# Designing a minibinder against a rhodanese domain-containing protein

The target is a rhodanese domain-containing protein from Alphaproteobacteria.

Target sequence: MPRRRLAFLASALLLLAGAGEEVGWPEGGGFRTDDYRAPTPLTVPGGRTIDTQEARALFERRGAVWMDVLPAARRPEGLAPGALWRPSPRLGIPGSLWLPEAGGGALSPAVEAWFRDTLAGATGGDLGRPVVFYCLADCWRSWNAAKRAAGWGHREVLWYRDGTDGWEAAGLPTEVLHPAPGGP

Starting binder sequence: QNYNFDDPEDREVLDRFFGQFSIRVQDGGSEESNMRWARRFLRRRGKEDLYELLKDHFREVYRLYRGQ

Every structure and every effect on binding described here is computed, not measured.

## The end of helix 1 and its neighbours on helix 3

The first variant, Q26V/D27E/L64E, is expected to be a far weaker binder than the starting design. Originally, binder Gln26 hydrogen-bonds to the backbone of target Ala72, binder Asp27 forms a salt bridge with target Arg141, and binder Leu64 rests on target Gly78 and Leu79. Valine has no side-chain hydrogen-bonding group, and glutamate is a poor stand-in for a greasy leucine. The variant cannot be placed reliably on the target, however, and the blame cannot be divided.

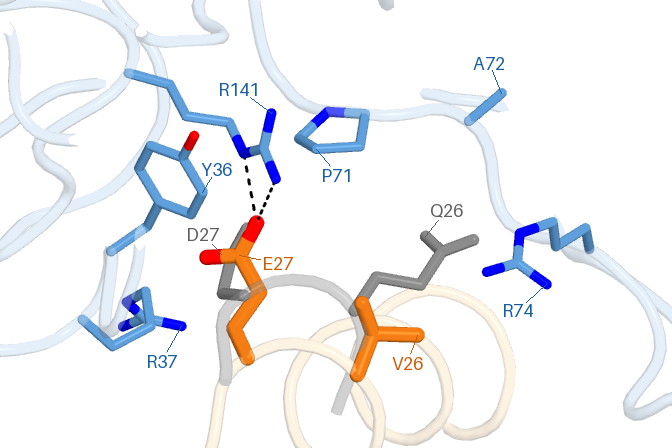
D27E and Q26V near target Tyr36, Ala72 and Arg141, with old side chains gray, new ones orange and target residues blue. Each close-up shows one of several predicted models, with close polar atoms joined by dashes; the text follows the consensus of the predictions, so the two can differ.

F18Y/Q26D/H57L is also expected to hurt badly. Binder Phe18 and His57 both lean on target Leu84, and the histidine hydrogen-bonds to its backbone. Leucine's side chain cannot make that bond, and aspartate lacks the donor that binder Gln26 offers target Ala72. Either loss could matter, as could the added hydroxyl, but no dependable complex emerges to tell us.

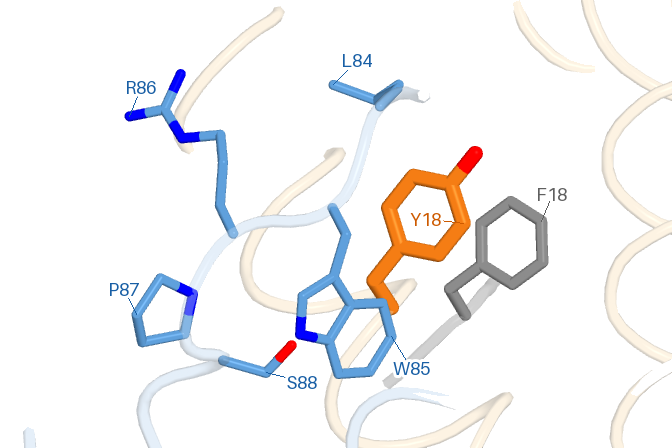
F18Y beside the target stretch from Leu84 to Ser88.

## The N-terminal loop and the contacts along the target's long loop

With F5W, predicted binding stays about the same. Binder Phe5 only grazes target Leu84, whereas tryptophan lies against both Leu84 and Arg86 of the target. Meanwhile binder Asn2 loses its contact with target Gly82. The larger ring brings no net benefit, so it is not kept.

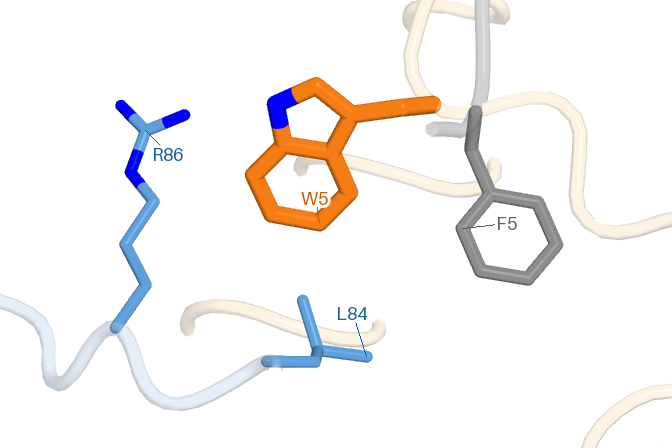
F5W with target Leu84 and Arg86.

L64Y alone is expected to give a weaker binder. The leucine fits against target Gly78 and Leu79, and with tyrosine the binder's placement becomes uncertain. I would infer that this spot suits a modest aliphatic side chain better than a long ring with a polar tip.

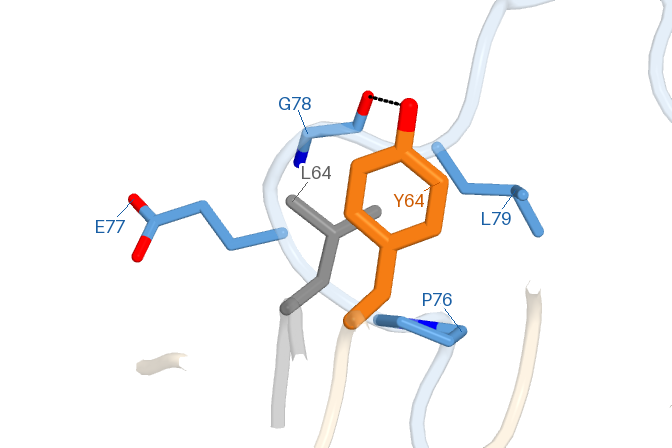
L64Y alongside target Pro76, Glu77, Gly78 and Leu79.

A far weaker binder is expected from I23D/Q26F/L64R. Binder Ile23 covers a nonpolar patch made by target Leu70, Pro71 and Ala73, where burying an aspartate would probably be costly. The variant also removes the amide of binder Gln26 and puts a charge in place of binder Leu64. It has no trustworthy docked structure, and any of the three could be responsible.

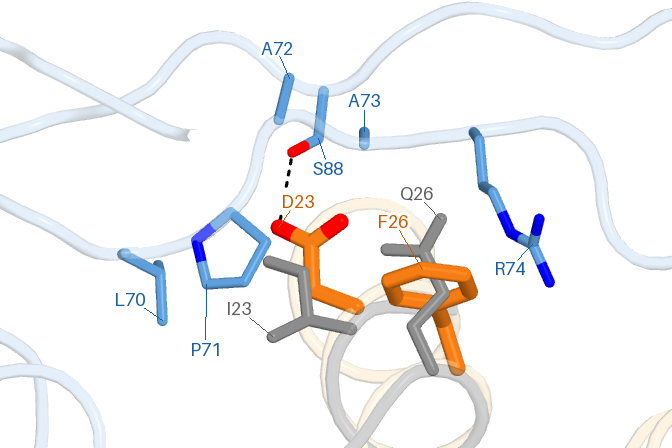
I23D and Q26F with the target segment from Leu70 to Arg74.

N2P is expected to make no real difference. Binder Asn2 touches target Gly82 and hydrogen-bonds to the backbone of target Ala83, while proline makes no lasting contact. Those interactions apparently contribute little, as is common near a chain end. The starting design remains the running best.

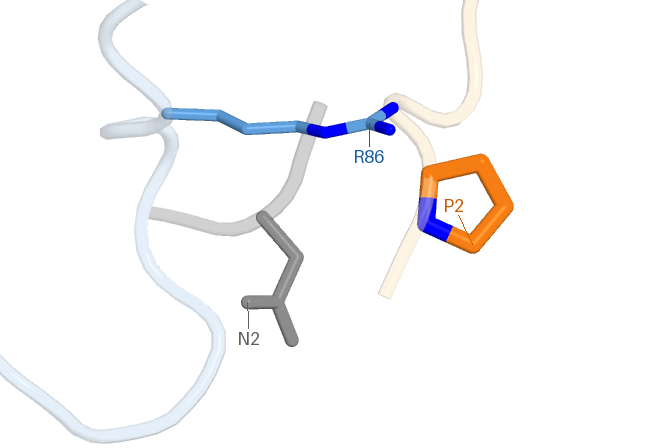
N2P with target Arg86, the old binder superimposed on the new pose.

## The binding face of helix 1

I23T/R24E/H57L is expected to hurt. Binder Arg24 sits close to target Arg37, so reversing its charge looks attractive on paper. But threonine offers less nonpolar surface to target Leu70, Pro71 and Ala73, and the histidine that bonds to target Leu84 is again removed. The binding mode is unresolved, so we cannot tell whether a new salt bridge forms.

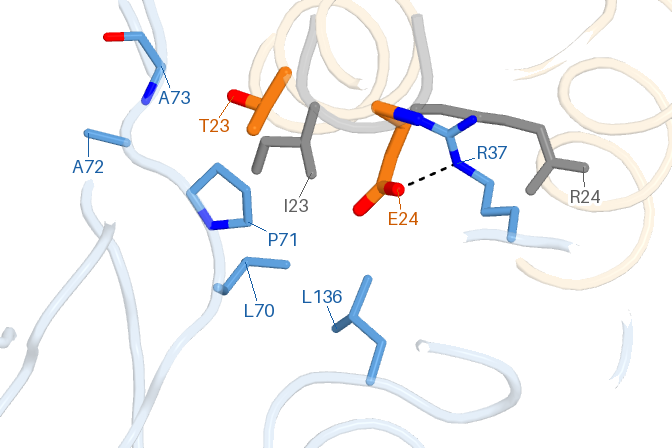
I23T and R24E near target Arg37, Leu70, Pro71 and Ala73.

The variant D15E/F18Y/D27S is expected to be a weaker binder too. Binder Asp15 pairs with target Arg86, and binder Asp27 lies against target Tyr36 while pairing with target Arg141. Glutamate keeps the first charge at a longer reach, whereas serine abolishes the second. That lost charge is a plausible cause, though the mutations are not separated and the new contacts cannot be read with confidence.

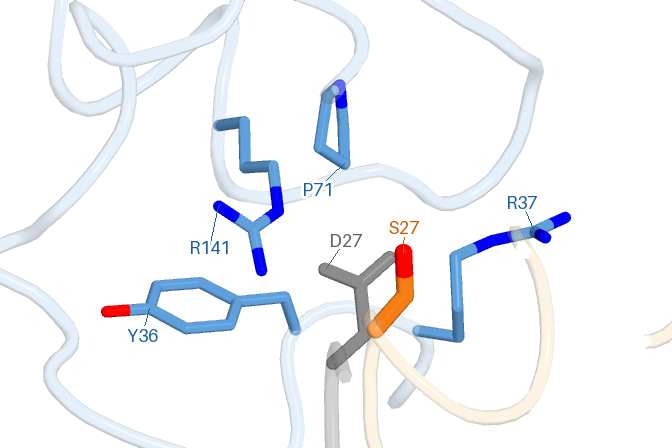
D27S with target Tyr36, Arg37, Pro71 and Arg141.

On its own, Q26N is expected to hurt. Asparagine keeps the amide but is one methylene shorter, and the binder no longer settles into a well-defined position. The likely reading is that glutamine's full length is needed to reach the backbone of target Ala72, which also fits the results with valine, aspartate and phenylalanine here.

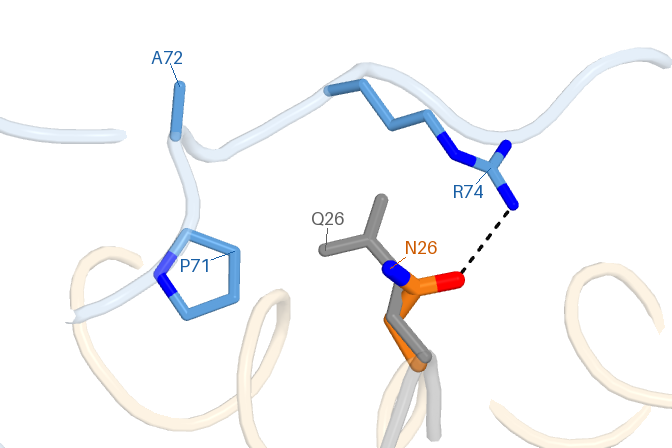
Q26N next to target Pro71, Ala72 and Arg74.

G19Y is expected to give a stronger binder. Glycine merely brushes target Ala73 and Pro87. Tyrosine reaches in among target Leu70, Ala73, Pro89 and Arg90 and hydrogen-bonds to the backbone of target Pro71. Nearby, binder Asp15 gains contact with target Ser88, and binder Phe18 with target Pro87. The ring seems to fill an empty hollow, burying surface while satisfying a backbone polar group. This variant becomes the running best.

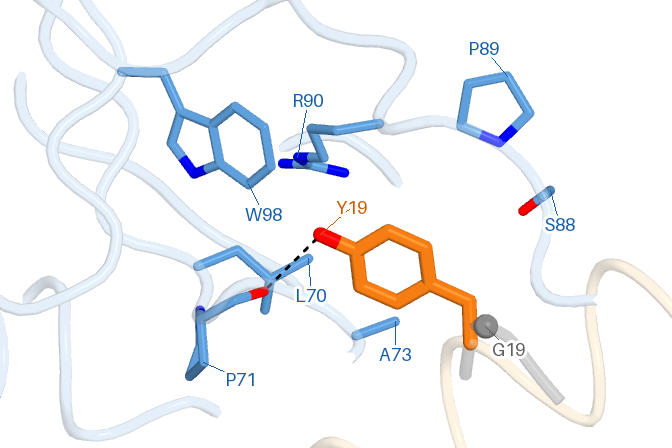
G19Y among target Leu70, Pro71, Ala73, Pro89 and Arg90.

Against that design, R11D/Y19S/D49E is expected to hurt. Binder Asp11 turns a like-charge encounter with target Arg86 into a salt bridge, and binder position 49 stays out of contact. Binder Ser19 touches target Pro87 and hydrogen-bonds to target Ser88, but gives up the tyrosine's contacts. The new polar interactions probably fail to repay the loss of the ring.

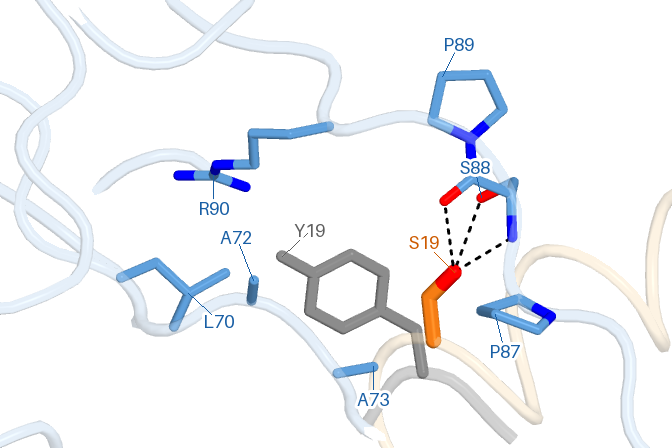
Y19S with target Leu70, Ala73 and Pro87 through Arg90.

Y3F/Y19G/V61I is expected to be a weaker binder than the running best. Binder Phe3 picks up target Leu84, but binder Ile61 only skims target Trp85, where valine sat firmly, and glycine vacates the hollow. Despite some new contacts from binder Ile23 and Gln26, binder Asp15 loses its hold on target Ser88, and binder Arg16 its salt bridge to target Glu168. The missing tyrosine is the leading suspect.

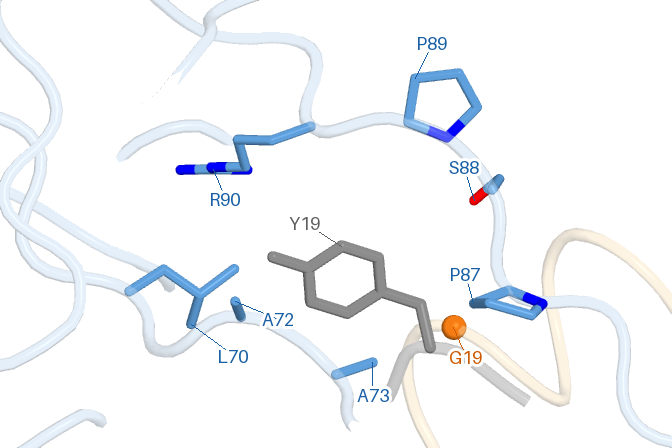
Y19G near target Leu70, Ala72, Ala73, Pro89 and Arg90.

N4K/Y19G/V61I is likewise expected to hurt. Binder position 4 makes no steady contact either way, and this time binder Ile61 meets target Trp85 just as valine does. That leaves binder Gly19, in only glancing contact with the target, as the most likely cause. The running best still carries G19Y alone.

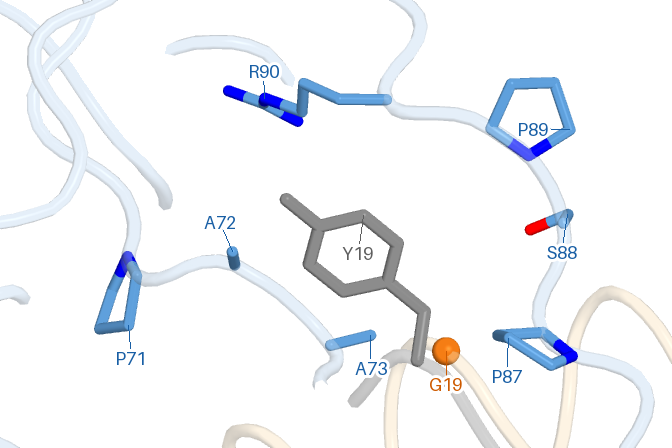
Y19G with target Pro71 through Ala73 and Pro87 through Arg90.

## The two ends of helix 1 and the middle of helix 3

V25L/D27E/E60D is expected to help. Binder Glu27 keeps the salt bridge to target Arg141 and the contacts with target Tyr36 and Arg37. It trades main-chain hydrogen bonds with target Asp35 and Tyr36 for a bond to the backbone of target Arg37, and binder Ser22 gains one to the backbone of target Arg74. Binder Leu25 and Asp60 make no steady target contact, so any effect of theirs is presumably indirect. The contacts do not single out a cause, and all three mutations enter the running best.

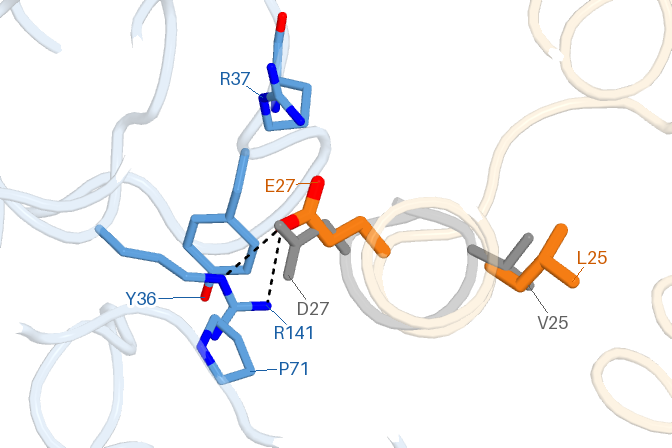
D27E and V25L with target Tyr36, Arg37, Pro71 and Arg141.

D15S/Y19S/E27D is expected to produce a far weaker binder. Binder Ser15 still holds target Ser88, but has a hydrogen bond to the backbone of target Arg86 in place of the salt bridge. Binder Ser19 again forfeits the ring's contacts. Binder Asp27 retains target Arg141, while binder Gln68 loses a hydrogen bond to the backbone of target Glu77. Losing the tyrosine and a salt bridge together could explain the size of the drop.

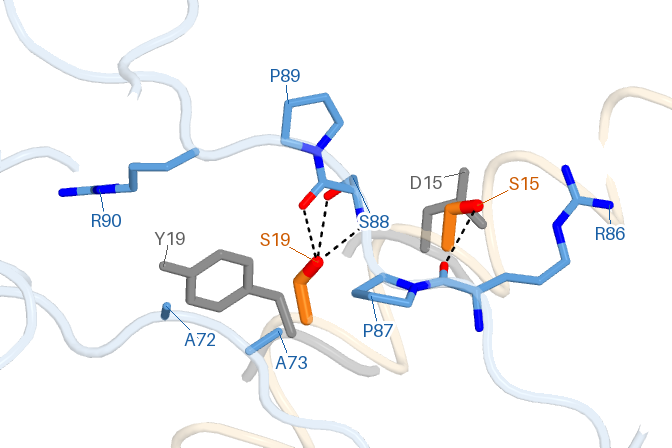
Y19S and D15S beside target Ala73 and Arg86 through Arg90.

R11L/E27D/V61I is expected to be a stronger binder, and it replaces the running best. Binder Leu11 stays against target Arg86 without the old arginine's positive charge, and binder Ile61 sits on target Trp85, which valine scarcely reaches in the preceding best. Binder Asp27 keeps target Tyr36 and Arg141 but lets go of target Arg37, and the bond from binder Gln68 to target Glu77 is lost. Less repulsion and fuller packing are plausible explanations, though neither is isolated, and V61I also appears in two variants predicted to be weaker.

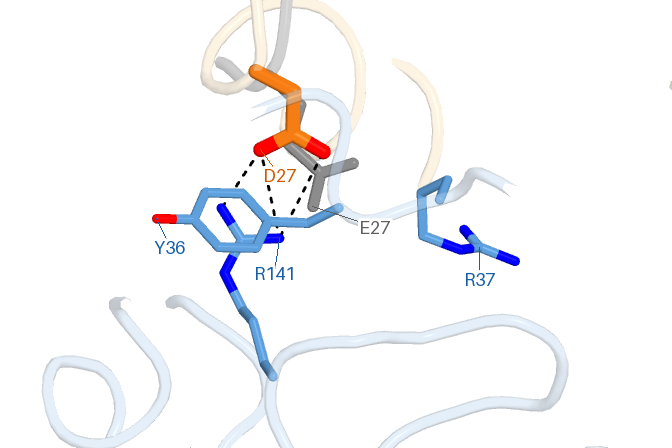
E27D with target Tyr36, Arg37 and Arg141.

## The whole interface

The overall best design carries R11L/G19Y/V25L/E60D/V61I and is expected to be a far stronger binder than the start, with a confidently predicted interface.

Final binder sequence: QNYNFDDPEDLEVLDRFFYQFSIRLQDGGSEESNMRWARRFLRRRGKEDLYELLKDHFRDIYRLYRGQ

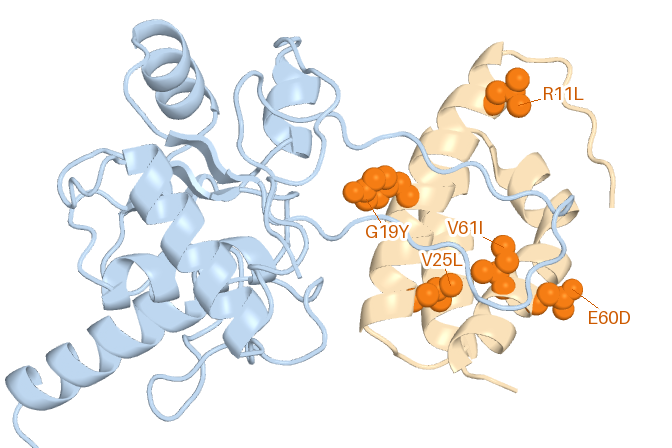
The final complex, with the target pale blue, the binder pale orange and side chains that differ from the start as orange spheres.

The predictions favor a binder that fits nonpolar side chains against the target's long loop and hydrogen-bonds to its exposed backbone. The clearest evidence is for three binder residues: Tyr19 filling the hollow between target Leu70 and Pro89, Gln26 reaching the backbone of target Ala72, and an aliphatic Leu64 against target Gly78 and Leu79.

Other preferences rest on contacts and combined mutations. Binder Phe18, Ile23 and Ile61 supply hydrophobic surface, while binder His57 and Tyr65 combine ring packing with hydrogen bonds to the target backbone. Acidic side chains suit binder positions 15 and 27, opposite target Arg86 and Arg141, and either aspartate or glutamate can serve at 27. An uncharged residue appears to suit binder position 11, and the changes tried alone in the N-terminal loop matter little.

The predictions argue against shrinking binder Tyr19, shortening Gln26 or putting tyrosine in place of Leu64. More tentatively, they disfavor making binder Ile23 polar, charging position 64, replacing His57 with leucine or removing the acid at 15 or 27.